# Tuning a minibinder against an Arabidopsis lipid transfer protein

The target is non-specific lipid transfer protein GPI-anchored 29 from Arabidopsis thaliana.

Target sequence: ASDCDTLVITLFPCLPFISIGGTADTPTASCCSSLKNILDTKPICLCEGLKKAPLGIKLNVTKSATLPVACKLNAPPVSACDSLPPASPPTANGQAPVWGSGWAPAPSPS

Starting binder, 85 residues: NNAVAGVSPEFARYMARKLIREVRDLKRLGPPRFSPEDIRDIRIAIQLLPLVLQIFRQNGLDDSPLYRRAVRSRRIAKRLLRRAQ

Predicted complex (target, then binder):
Amino acid sequence: ASDCDTLVITLFPCLPFISIGGTADTPTASCCSSLKNILDTKPICLCEGLKKAPLGIKLNVTKSATLPVACKLNAPPVSACDSLPPASPPTANGQAPVWGSGWAPAPSPS
Amino acid sequence: NNAVAGVSPEFARYMARKLIREVRDLKRLGPPRFSPEDIRDIRIAIQLLPLVLQIFRQNGLDDSPLYRRAVRSRRIAKRLLRRAQ
């Protein structure tokens, strides 16, 4: 079991901003206060809540990722959730011509 | 303000309908088939519904059929939890 359920419930006022069914363009003060409390107390719970939202609640990935910035909180909760080390360093190469060798295909429609 | 300050009644209606549906689906599944995730969902629904109902009351919506359905849905969720334990 997880202490996170109690903390995640306090994010209810954030749902109008972060959920697919929400229409808010900014988080409320109540939302931001709850987020700060989670970040100060047990920040991993934010990751748990965002990955496995209860009751079939669907979250907008972009708004969820930007929530700390929208609340003006100093935390990288998205990077904390995805803090697995890379297997190898990425290589950045600039190549002027990219004829026939172009990048990977556009995302598949479906 | 309060814990639900700034949450619109339109969003509260959306959440009420969603929670009613989720509790109904769990009732149809039945407690013998509940996973640990289903039990977590019931516990969370019991705690979320009062927040949604508070928004209804604050906006004069507590005489609506949807409000009554949400109240009933919380009672159902509590019964399901008792049966699952």

The site combines exposed hydrophobic side chains (target Ile9, Phe12, Pro13, Leu15 and Pro16), a polar patch around target Ser30, and the target's Pro54–Ile57 loop. The binder meets it with an N-terminal loop and two helices. Below, residues belong to the binder unless marked as the target's.

All structures and outcomes here are computed, and none has been measured.

## Y14Q

Tyr14, in helix 1, rests against target Gly21. What happens with glutamine there?

Result: Computed binding holds steady, and the starting design stays. Gln14 only grazes target Gly21, suggesting that the ring's contact adds little.

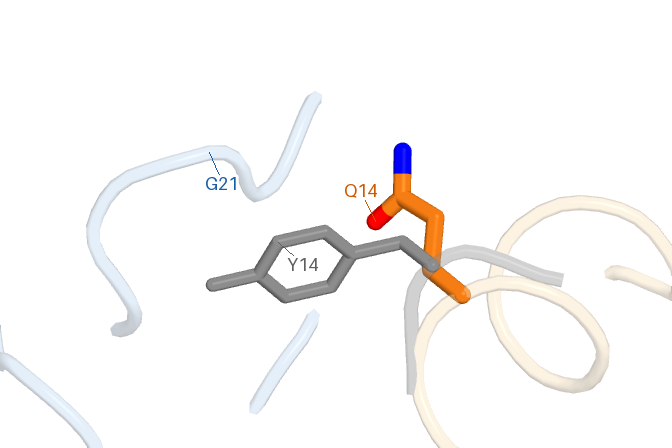
Y14Q beside target Gly21, with the old side chain gray, the new one orange and target residues blue. Each close-up shows one of several predicted models, with close polar atoms joined by dashes; the discussion ignores those that don't recur across predictions.

## F11W/E22Y/D41F

Phe11, in helix 1, touches target Leu15, Pro16, Gly21 and Gly22. Glu22 (helix 1) and Asp41 (helix 2) contact target Leu55, with Asp41 hydrogen-bonding to its backbone. How do three larger aromatics fare?

Result: Computed binding drops sharply. The binder cannot be placed reliably, so contacts offer no explanation, though crowding is plausible.

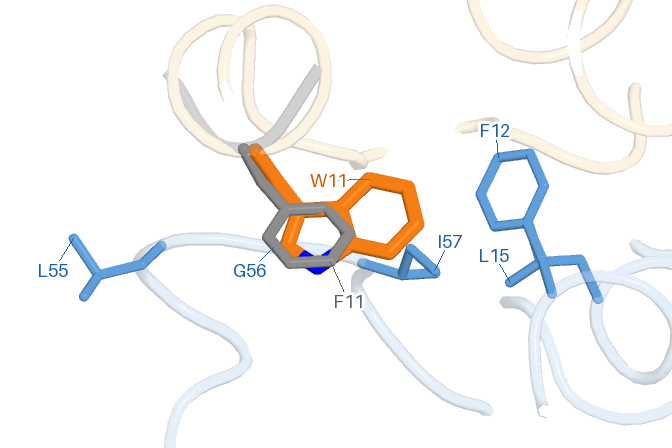
F11W, with the old binder overlaid on the new pose, near target Phe12, Leu15 and Leu55.

## A3L

Ala3, in the N-terminal loop, just brushes target Pro13 and Ser30. What does leucine do?

Result: The substitution is expected to help greatly, making this the best design so far. Leu3 lies against target Thr10 and Pro13, and Asn1 gains hydrogen bonds to target Ser30 and Ser34, although Val4 leaves target Phe12. The longer hydrophobic side chain probably anchors the loop.

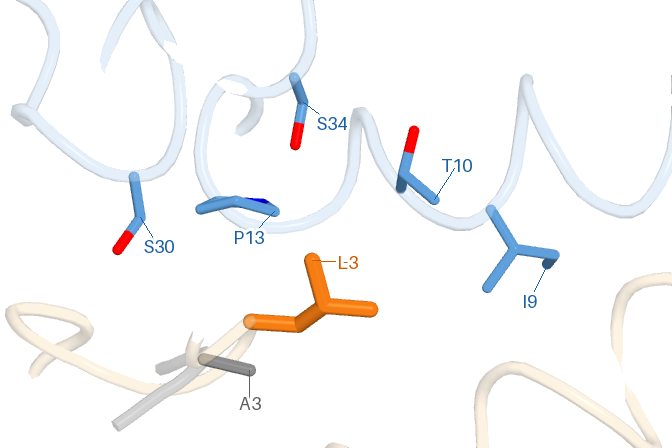
A3L near target Thr10, Pro13, Ser30 and Ser34.

## N2P

The loop's Asn2 makes a backbone hydrogen bond to target Ser30. Does proline change anything?

Result: Computed binding goes down. Pro2 keeps that bond, but Asn1 loses target Ser30 and Ser34, perhaps because proline restricts how the chain's tip can turn.

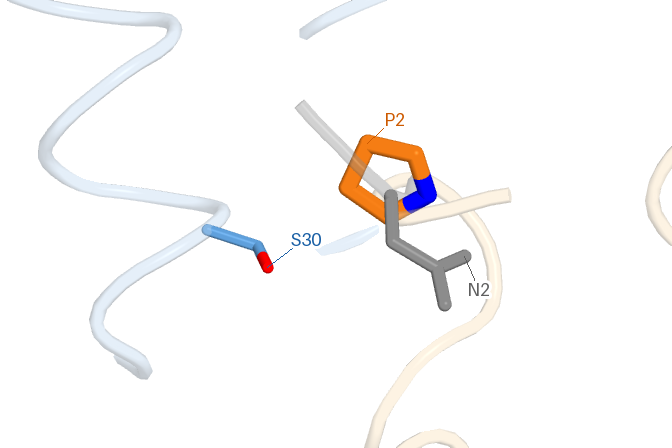
N2P beside target Ser30.

## K18M/D41M

Lys18, in helix 1, bonds to the backbone of target Gly56 and touches target Ile57, while Asp41 bonds to target Leu55. What if both become methionine?

Result: The pair is expected to hurt badly. Both methionines touch the target loop, but neither forms the old hydrogen bond, and Asn1 loses its contacts. Nonpolar side chains may suit this exposed backbone poorly, though neither substitution is isolated.

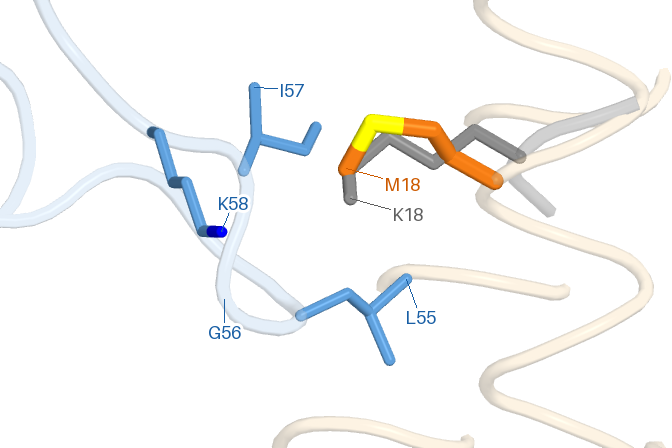
K18M near target Leu55, Gly56 and Ile57.

## I44V/Q47G

In helix 2, Ile44 contacts target Asp5, Ile9, Pro54 and Leu55, and Gln47 also meets target Ile9. What comes of shortening both?

Result: Computed binding edges up, and both substitutions join A3L in the best design so far. Val44 gives up only target Ile9, which Gly47 scarcely reaches. Less bulk may let the helix settle more comfortably, but either change could be responsible.

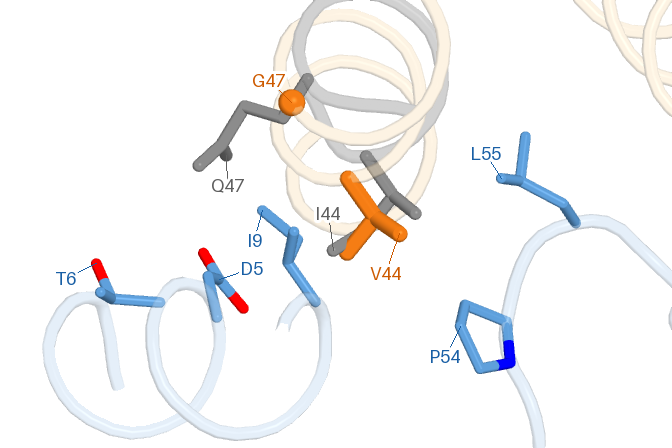
I44V/Q47G near target Asp5, Ile9, Pro54 and Leu55.

## N1T/A5N/V7W

In the loop, Asn1 bonds to target Ser30 and Ser34, Ala5 skims target Thr28 and Ser30, and Val7 touches target Phe12 and Pro16. How does replacing all three play out?

Result: This variant is expected to hurt. Trp7 adds a bond to the backbone of target Phe12 and Asn5 meets target Ser30, but positions 1 and 2 lose their hydrogen bonds. Leu3 shifts to target Ile9 and Phe12, suggesting that the loop has left its better seat.

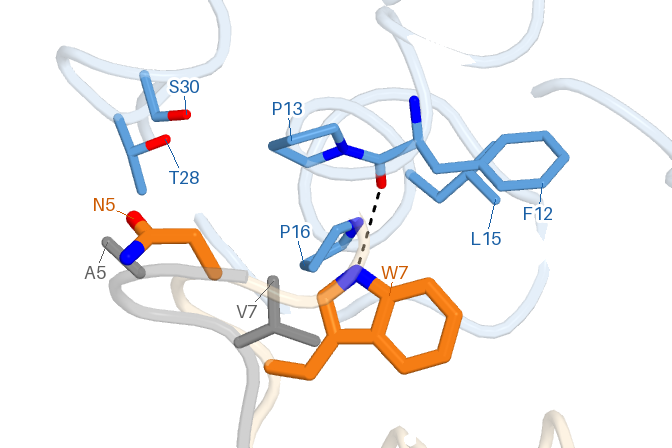
V7W and A5N near target Phe12, Pro16, Thr28 and Ser30.

## E22Q/D63G

Glu22 leans on target Leu55, while Asp63 sits in a loop with no lasting target contact. What does removing both charges do?

Result: Computed binding falls. Gln22 bonds to the backbone of target Leu55, but Lys18 and Ala45 lose contacts with that loop. This rearrangement or added flexibility at Gly63 could be the cause.

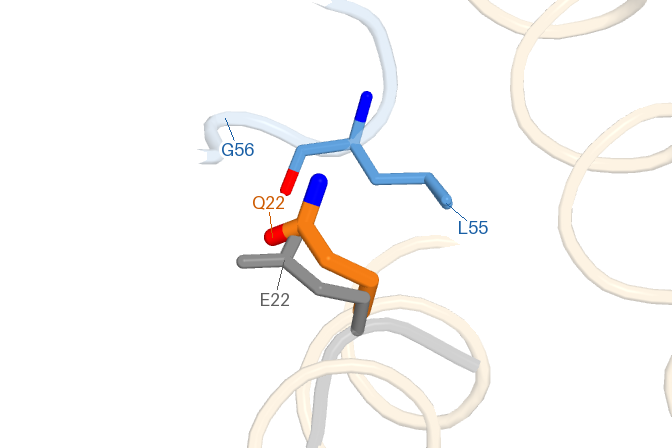
E22Q beside target Leu55 and Gly56.

## N1Q/A5T/F11M

Asn1 bonds to the target serines, Ala5 lies near target Thr28, and Phe11 covers target Leu15 and Pro16. What about glutamine, threonine and methionine?

Result: Computed binding goes down steeply, with no dependable placement to explain why. Both variants that replace Phe11 end this way, hinting that its ring matters, but each carries other substitutions.

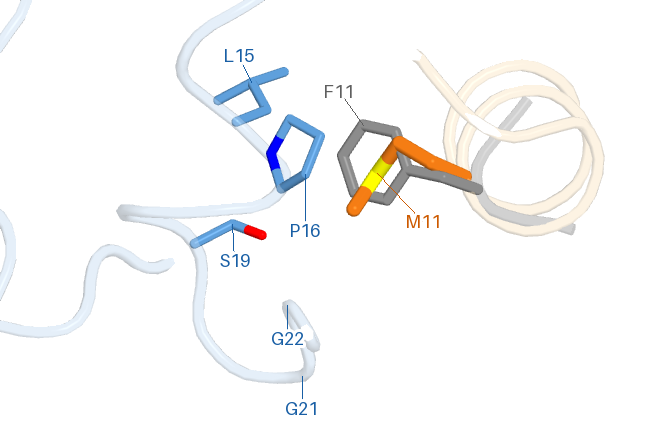
F11M near target Leu15, Pro16, Gly21 and Gly22.

## D41F

Asp41 touches target Pro54 and Leu55 and bonds to the latter's backbone. What does phenylalanine do on its own?

Result: It is expected to hurt severely. Phe41 touches the same residues without the hydrogen bond, and Lys18 loses target Gly56 and Ile57. As with Met41, a larger nonpolar group seems ill suited here.

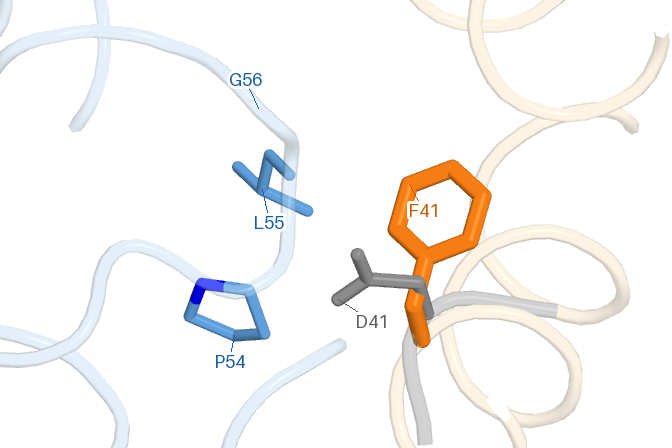
D41F beside target Pro54, Leu55 and Gly56.

## M15F/E22Q

In helix 1, Met15 contacts target Leu15 and Glu22 contacts target Leu55. How do phenylalanine and glutamine compare?

Result: Computed binding is essentially unchanged, so neither is kept. Phe15 reaches target Phe12, Leu15 and Ile57, but the wider contact either adds little or is offset by Gln22.

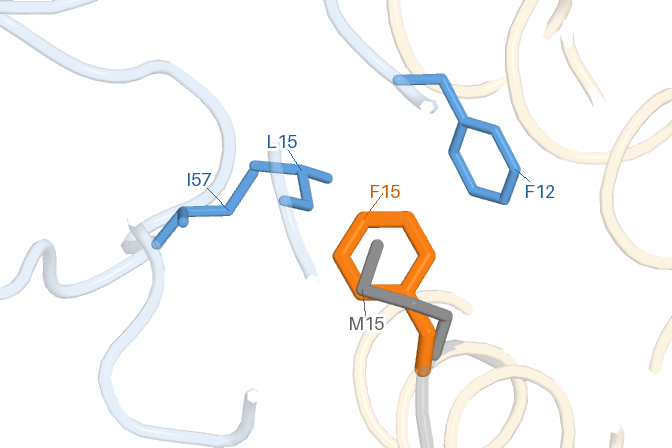
M15F among target Phe12, Leu15 and Ile57.

## A5N/K18E

Ala5 hardly reaches the target, whereas Lys18 engages target Gly56 and Ile57. What follows from pairing asparagine with a charge reversal?

Result: There is a large fall in computed binding. Asn5 makes no stable contact, Glu18 only grazes target Gly56, and Asn1 lets go of the target serines. One likely factor is that glutamate cannot donate a hydrogen bond to a backbone carbonyl.

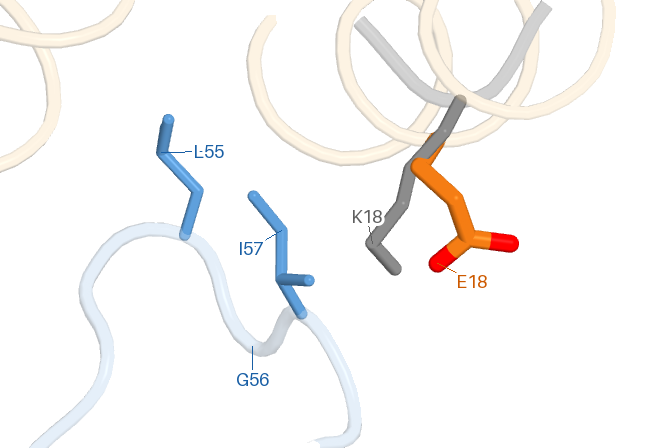
K18E near target Leu55, Gly56 and Ile57.

## R40S

Arg40, in helix 2, bonds to the backbone of target Lys52 and touches target Pro54. What changes with serine?

Result: Computed binding stays level, and Arg40 is retained. Ser40 bonds to target Asp5 and Lys52, possibly compensating as Lys18 and Asp41 lose their bonds to the target backbone. Those two bonds alone therefore seem not to decide the outcome.

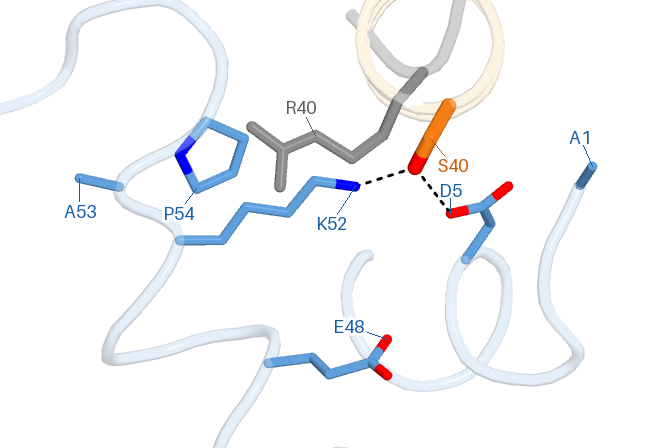
R40S near target Asp5, Glu48, Lys52 and Pro54.

## N2P/E22Q

Asn2 bonds to target Ser30, and Glu22 rests on target Leu55. How do these two substitutions behave together?

Result: The combination is expected to hurt a great deal. Both positions keep their contacts, but Asn1 again loses the target serines. That echoes N2P alone, although Gln22 may contribute.

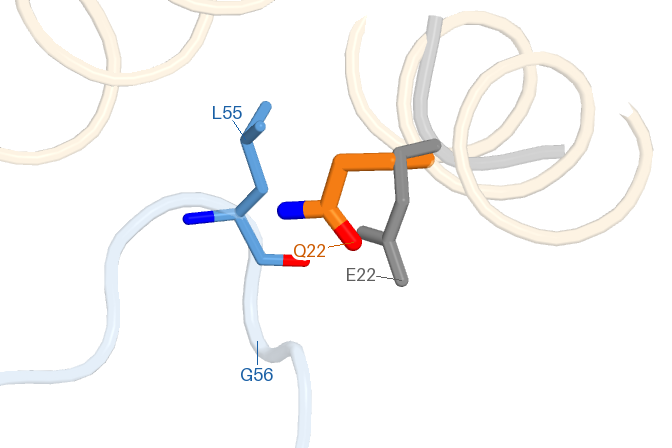
E22Q next to target Leu55 and Gly56.

## P9A/M15F/K18H

In helix 1, Pro9 has no regular target contact, Met15 touches target Leu15, and Lys18 engages target Gly56 and Ile57. What do alanine, phenylalanine and histidine bring?

Result: Computed binding goes up slightly, and all three are kept. Phe15 spans target Phe12, Leu15 and Ile57, while His18 bonds to the backbone of target Leu55, which Leu19 no longer touches. Unlike methionine or glutamate, histidine may preserve lysine's role as a hydrogen-bond donor, but the gain cannot be assigned to one substitution.

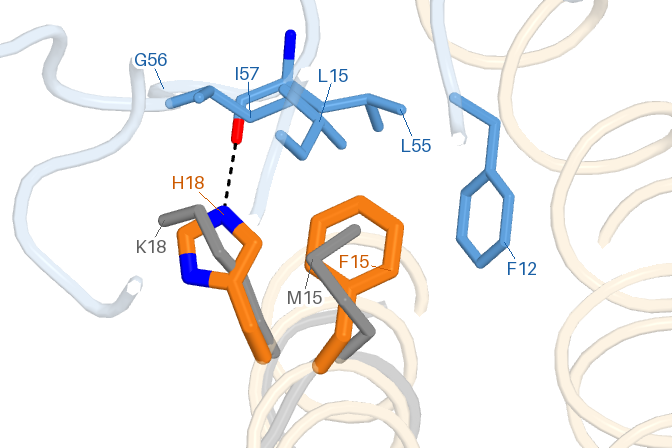
M15F and K18H near target Phe12, Leu15, Leu55 and Ile57.

## A3L/P9A/M15F/K18H/I44V/Q47G

The best design overall carries these six substitutions and is predicted to bind far better than the start.

Final sequence: NNLVAGVSAEFARYFARHLIREVRDLKRLGPPRFSPEDIRDIRVAIGLLPLVLQIFRQNGLDDSPLYRRAVRSRRIAKRLLRRAQ

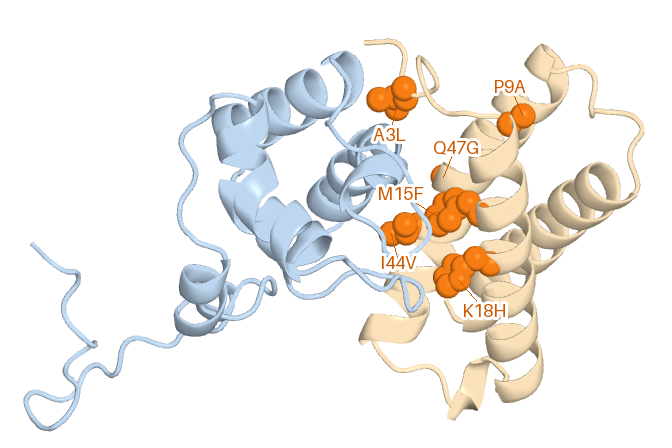
The final complex, with the target pale blue, the binder pale orange and substituted side chains as orange spheres.

## What this target wants

The predictions most clearly favor leucine at position 3, against target Thr10 and Pro13, with Asn1 free to bond to target Ser30 and Ser34. Hydrophobic side chains cover the middle of the site: Phe11 lies on target Leu15 and Pro16, while Val7, Phe15, Leu48, Leu51, Val52 and Ile55 surround target Phe12, though none was varied alone.

Along the target's Pro54–Ile57 loop, the predictions favor a small polar residue such as aspartate at 41 and, more tentatively, a hydrogen-bond donor at 18. Positions 14, 40, 44 and 47 tolerate smaller side chains.

They argue against proline at 2 and bulky nonpolar groups at 41. On the weaker evidence of combined substitutions, they also discourage replacing Asn1 or Phe11, or putting methionine or glutamate at 18.